Fitting a nanobody to a bacterial YopX domain protein

The site on this bacterial YopX domain-containing protein poses a mixed chemical problem. Exposed aromatic rings lie among acidic side chains and loop backbone, so a binder must cover greasy surface without leaving polar groups stranded. Every structure and binding effect here is computed, and none is measured.

The target sequence is: MNTIQYIKDWISNKESFSFFLPDGPQGRPFDKQYLIDGVIENQNGVTIKMSGGIEFEFEGEVQYRDEFCNLIVNGFSVLRYKVNGVVNSEYLEGEFCLNGF

The starting nanobody sequence is: EVQLVESGGGVVQPGGSLRLSCAASGSISDNAMFAWYRQAPGKQRELVALIYGDRPLKSADSVKGRFTISRVNAKDTVYLQMNSLRPEDTALYYCYMFKFSRRHFKSYWGQGTLVTVSS

Co-folded model of the target and the binder:
């Protein structure tokens, strides 16, 4: 199973999500839950669309580590955290985490 | 390095109560997520309850209203209060911790503590 398909399957088994950006959970209360509206592949990477206007655009060949309720995504060359179409922050290295139930 | 040690398991009659404890060693007070998982014979490990800091976030539907996860903020011990126990709660209960350190997310598991509910 390729990485993108694994991520899609992991998401499909869950109903509610939160996330951590590569700078970690610093200062952010873990009190908000989201839906994932879709996972979109393109030739440059993958985009995860969440509710609330939240999107994560990954460029490069992402890798994953399955930690049960936490899916770790790394290996990207760029991760863009977008809110309502606007890039809020950008990461060139590190790990992203989806937390899901 | 973090170590998790569970305690409080035992044999109890249906309808009884147990309180599980998970002691964590090391510096873990910030940005840690704790959970209790359980695994019954022949079944997959399942989430029981999840807490971030001192705020419970999720419980399995099968234990809602009966089990309560708790932690006093900045303490190194997480609890699971289990009330109105049923035979189907029989399982090995694991403490789980998930934290961010040095730009990496890492999971830690305890050895497990056995809960047996028998009529």
């Amino acid at each position: 199973m390729n990485t993108i398909q694994y991520i899609k399957d992991w998401i499909s088994n869950k109903e509610s999500f939160s996330f951590f950006l590569p700078d970690g959970p610093q200062g952010r209360p873990f009190d908000k839950q989201y839906l994932i509206d879709g996972v979109i592949e393109n030739q440059n990477g993958v985009t995860i669309k969440m509710s609330g206007g939240i999107e994560f655009e990954f460029e490069g060949e992402v890798q994953y580590r399955d930690e049960f309720c936490n899916l770790i995504v790394n290996g990207f060359s760029v991760l863009r955290y977008k809110v309502n179409g606007v890039v809020n922050s950008e990461y060139l290295e590190g790990e992203f985490c989806l937390n899901g139930f | 390095e973090v170590q998790l040690v569970e305690s409080g398991g035992g044999v109890v009659q249906p309808g009884g109560s147990l309180r599980l404890s998970c002691a964590a060693s090391g510096s873990i007070s910030d940005n840690a997520m704790f959970a209790w998982y359980r695994q019954a014979p022949g079944k997959q490990r399942e989430l029981v309850a999840l807490i971030y800091g001192d705020r419970p976030l999720k419980s399995a539907d099968s234990v809602k209203g009966r089990f309560t996860i708790s932690r006093v903020n900045a303490k190194d011990t997480v609890y699971l209060q289990m009330n109105s126990l049923r035979p189907e709660d029989t399982a090995l209960y694991y403490c789980y911790m998930f934290k961010f350190s040095r730009r990496h997310f890492k999971s830690y598991w305890g050895q497990g503590t056995l809960v047996t509910v028998s009529s």

Residues are numbered sequentially along each chain, not by an antibody scheme. Each mutant is made from, and compared with, the best design so far, called the working design.

Problem. Could L50F, in CDR2, cost the binder some of its grip?

Solution. No, the predicted grip stays as before, and L50 remains. Leucine rests against target F101, and phenylalanine also reaches N99. The larger ring seems to fit without adding much.

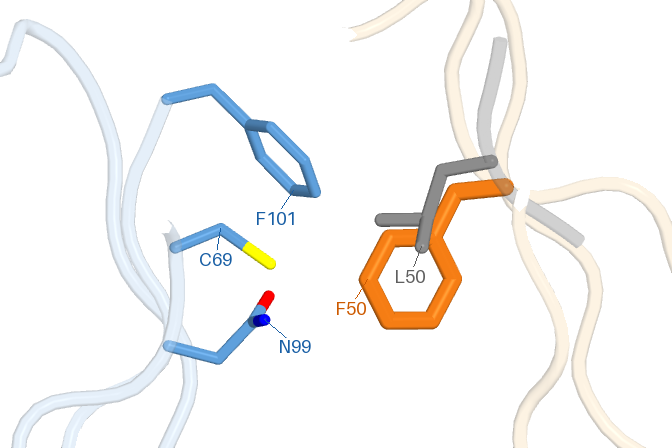
L50F beside target C69, N99 and F101, with the old side chain gray, the new one orange and the target's residues blue. These views use one predicted model apiece and draw its polar contacts as dashes; the text follows the consensus of the predictions, so the two can differ.

Problem. Would L50M leave the binder binding any differently?

Solution. No, the prediction is essentially unchanged, so leucine stays. Methionine trades target F101 for N99, while binder K58 gains a hydrogen bond to target Q33. Position 50 appears to tolerate varied hydrophobic shapes.

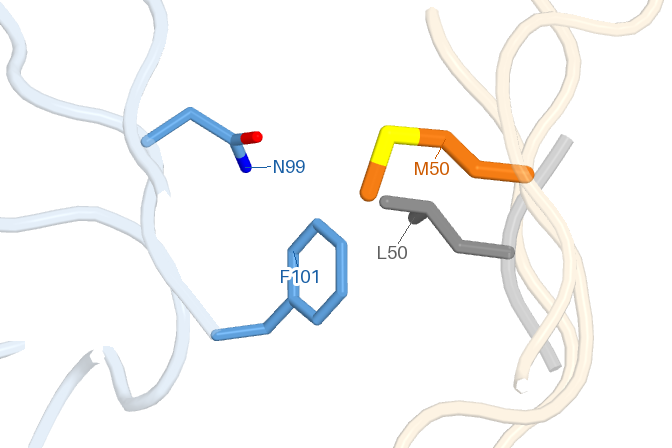
L50M with target N99 and F101.

Problem. Would the CDR3 mutant F105V bind less well than the working design?

Solution. No, it is predicted to bind about as well, and is not adopted. Phenylalanine lies against target F20, I72, E95 and C97, with backbone hydrogen bonds to R65 and E95. Valine keeps only the I72 packing and the E95 bond. New contacts elsewhere, including binder F100 against target F20, may compensate.

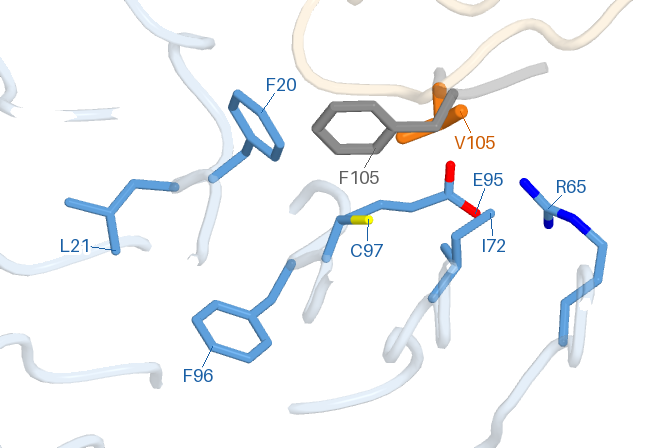
F105V with target F20, R65, I72, E95 and C97.

Problem. A colleague thinks the CDR2 mutant Y52I, R55H binds more poorly. Is that true?

Solution. No, computed binding is comparable, and the working design stands. Isoleucine covers target F30 as tyrosine does, while histidine gives up arginine's glancing contact with D31. Hydrophobic cover for F30 may be enough here.

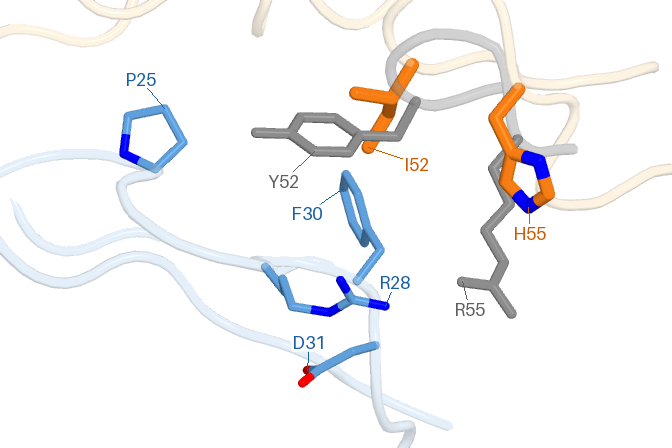
Y52I and R55H with target P25, R28, F30 and D31.

Problem. Is it correct to say that K58H in CDR2, with F100R in CDR3, outperforms the working design?

Solution. Correct, it is predicted to bind better and becomes the working design. Histidine keeps lysine's contact with target F101. F100 lies along the target loop from P22 to P25, whereas arginine packs only against G24. A positive charge may suit a loop bearing D23, but the contacts do not explain the gain, and neither mutation is tested alone.

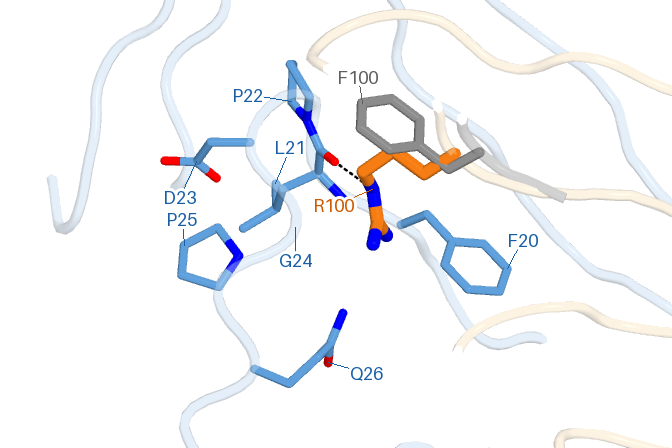
F100R with the target loop around P22, D23, G24 and P25.

Problem. Could F98M with H104R, both in CDR3, loosen the grip?

Solution. No, the modelled grip tightens, and both are carried forward. Methionine keeps target N70 and C97 but releases F20 and I72, and arginine lies against E95 as histidine does. Binder R100 gains a hydrogen bond to the target P22 backbone, and binder R103 a salt bridge to E93. Flexibility at 98 or charge near E95 could be helping.

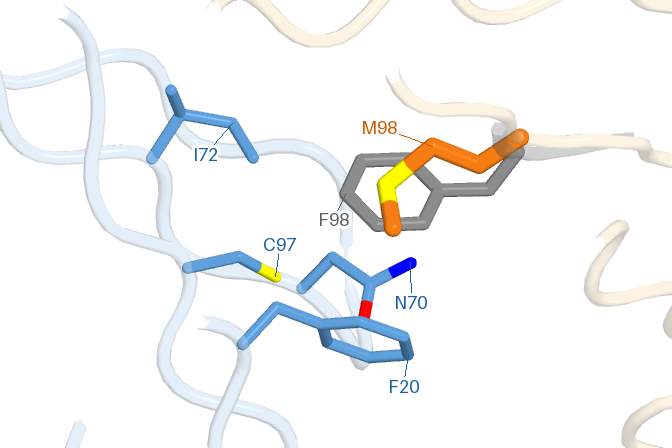
F98M with target F20, N70, I72 and C97.

Problem. Would F105W make any difference to binding?

Solution. Yes, predicted binding is weaker, so F105 stays. Tryptophan keeps most of phenylalanine's contacts but misses target F96, and binder M98 and R100 lose their packing on target C97 and P22, respectively. The bulkier ring may displace its neighbours.

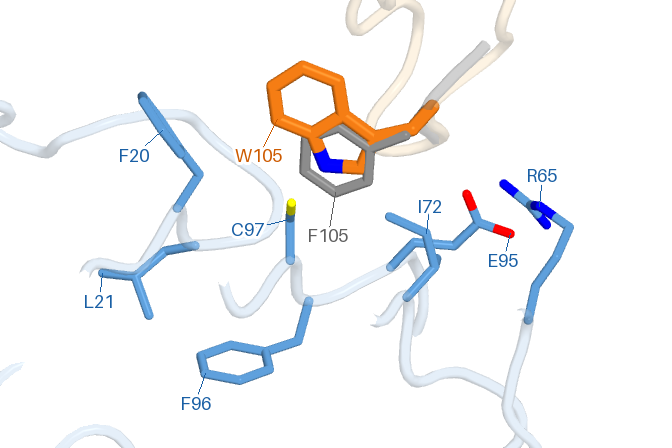
F105W with target F20, I72, E95, F96 and C97.

Problem. Would the F105L mutant bind less well?

Solution. Yes, far less well in the prediction, and it is discarded. Leucine keeps the backbone bonds but loses target F20, F96 and C97, and binder Y37 lets go of target F68 and C69. Size alone cannot explain this, since the smaller valine is tolerated in the starting design. The remodelled CDR3 may depend more on the ring.

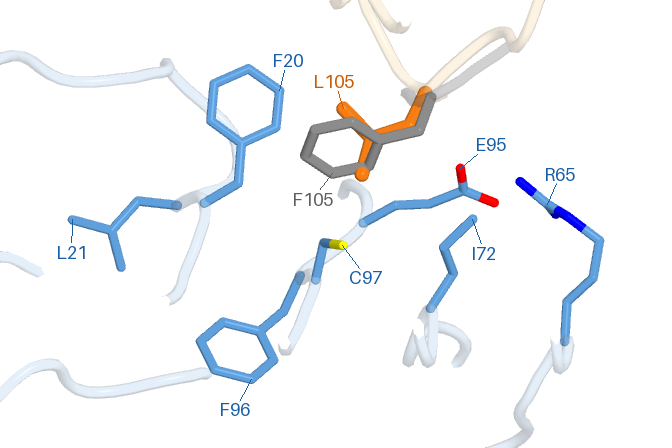
F105L with target F20, I72, E95, F96 and C97.

Problem. My colleague expects Y52D, in CDR2, to weaken binding. Do you agree?

Solution. Yes, the computation sides with your colleague, and Y52 stays. Tyrosine covers target F20 and F30. Aspartate still meets F30 and forms a salt bridge with R28, but abandons F20. The ion pair probably cannot repay placing a charge against aromatic surface.

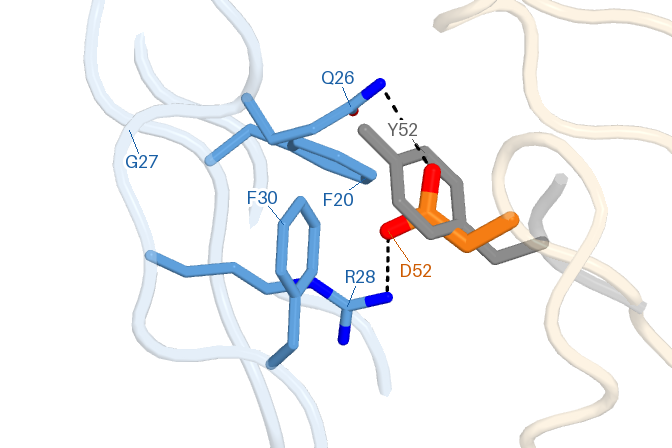
Y52D with target F20, R28 and F30.

Problem. Does R104Y with S107N, both in CDR3, outperform the working design?

Solution. No, it is predicted to underperform badly and is dropped. Tyrosine loses arginine's contact with target E95, and asparagine only brushes E67, to which serine hydrogen-bonds. Binder Y96 also loses its bond to E67. Either mutation could be responsible for loosening the hold on these glutamates.

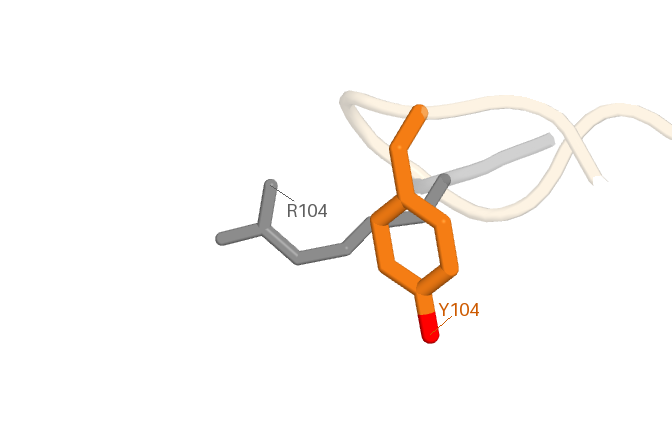
R104Y, with the old binder laid onto the new pose and no target residue close enough to be drawn.

Problem. Could the CDR3 pair Y96Q and R100N cost the binder some grip?

Solution. Yes, the computed grip loosens greatly, and neither is kept. Y96 hydrogen-bonds to target E67 and N70, which glutamine merely grazes. Asparagine retains arginine's bond to the target P22 backbone but covers less of that loop. Both replacements may simply be too short.

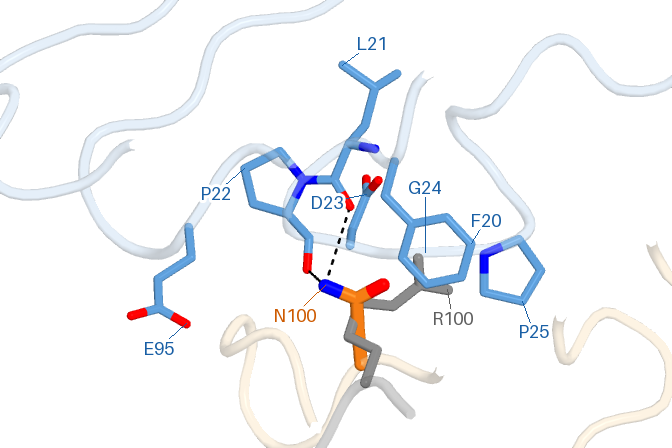
R100N with target P22, D23 and G24.

Problem. Would R100K with S107K, in CDR3, change binding?

Solution. Yes, predicted binding is much weaker, and the mutant is set aside. R100 holds the target's P22 loop and S107 bonds to E67, but the mutant cannot be placed reliably enough to read new contacts. Positive charge alone seems insufficient near these acidic residues.

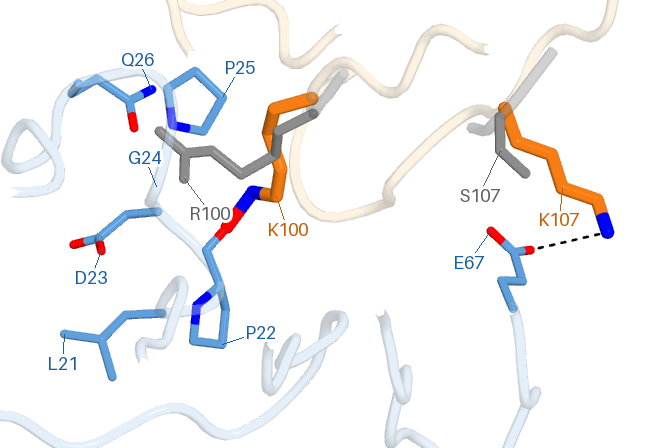
R100K and S107K with target P22, D23, G24 and E67.

Problem. Would the CDR3 mutant Y96F, M98V bind less well?

Solution. Yes, it is modelled to bind far less well, and is rejected. The nanobody adopts a different pose, with both new residues against target F101. Phenylalanine lacks the hydroxyl that bonds to target E67 and N70, and valine leaves methionine's place on N70 and C97. Either loss might unseat the binder.

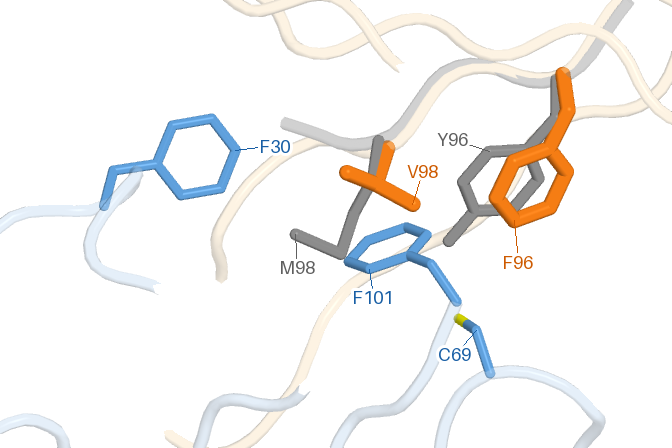
Y96F and M98V with target F30, C69 and F101, the old binder laid onto the new pose.

Problem. A colleague suspects that K106Y, in CDR3, binds more poorly. What is your opinion?

Solution. It is predicted to bind more strongly, and becomes the working design. Neither lysine nor tyrosine touches the target steadily, and binder R100 loses its bond to the target P22 backbone. The contacts do not explain the gain, though an effect on CDR3 shape is possible.

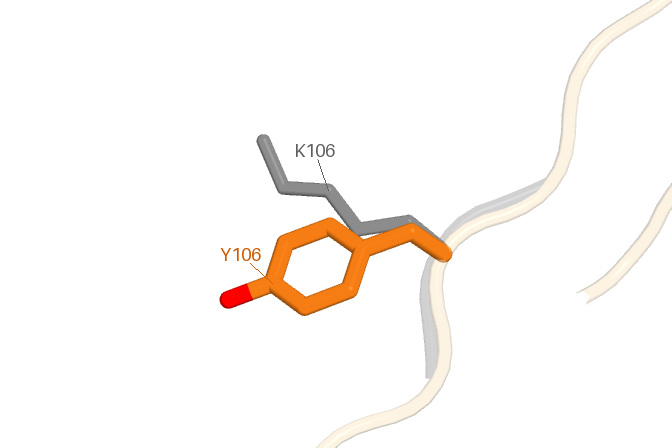
K106Y, with no target residue close enough to be drawn.

Problem. Is it correct that Y52D in CDR2, with R100T in CDR3, outperforms the working design?

Solution. Incorrect, it falls far short in the prediction and is not kept. The pose shifts, and aspartate pairs with target R28 while leaving F20 and F30. Threonine touches P22 and G24 but lacks arginine's bonds to the L21 and G24 backbone. Y52D is unfavorable alone in an earlier design, and R100T may add to the loss.

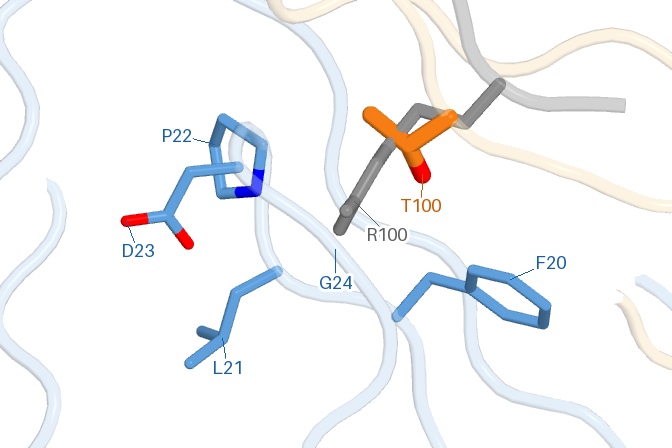
R100T with target L21, P22, D23 and G24.

Problem. Could R55M in CDR2, with F105L in CDR3, cost the binder some grip?

Solution. Yes, the predicted grip loosens sharply, and the working design stands. R55 hydrogen-bonds to the target F30 backbone, whereas methionine only skims D31. Leucine again loses target F20 and F96. Given its earlier result alone, F105L could account for much of the drop.

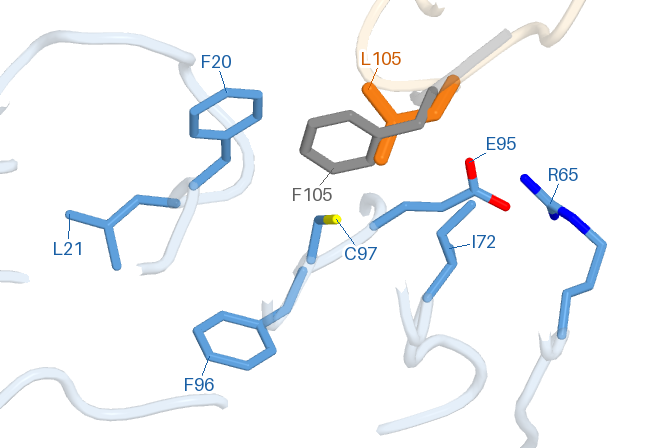
F105L with target F20, I72, E95, F96 and C97.

The best design overall carries K58H, F98M, F100R, H104R and K106Y. It is predicted to bind far better than the start, with a confidently modelled interface.

Its sequence is: EVQLVESGGGVVQPGGSLRLSCAASGSISDNAMFAWYRQAPGKQRELVALIYGDRPLHSADSVKGRFTISRVNAKDTVYLQMNSLRPEDTALYYCYMMKRSRRRFYSYWGQGTLVTVSS

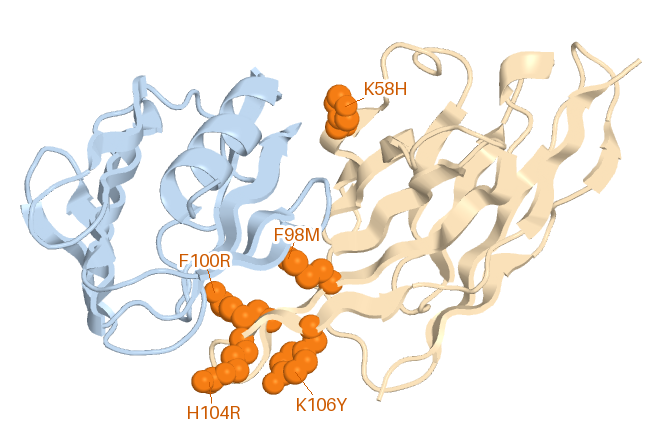
The whole final complex, with the target pale blue, the binder pale orange and side chains that differ from the start as orange spheres.

For this target, the predictions favor hydrophobic cover on the aromatic surface. Binder F105 lies against target F20, I72, F96 and C97, with M98 also on F20 and C97. Binder Y52 covers target F20 and F30, while H58 and the tolerant position 50 meet F101, and framework Y37 meets F68.

At the polar edges, they favor binder Y96 and S107 as hydrogen-bond partners for target E67, and arginines at 100, 103 and 104 along the P22 loop, E93 and E95. Much of this evidence comes from paired mutations, and R103 is never varied. Tyrosine at 106 is favored without a steady target contact.

The predictions advise against aspartate at binder position 52, leucine or tryptophan at 105 in the improved CDR3, and paired changes that remove the Y96 hydroxyl or replace R100 or S107.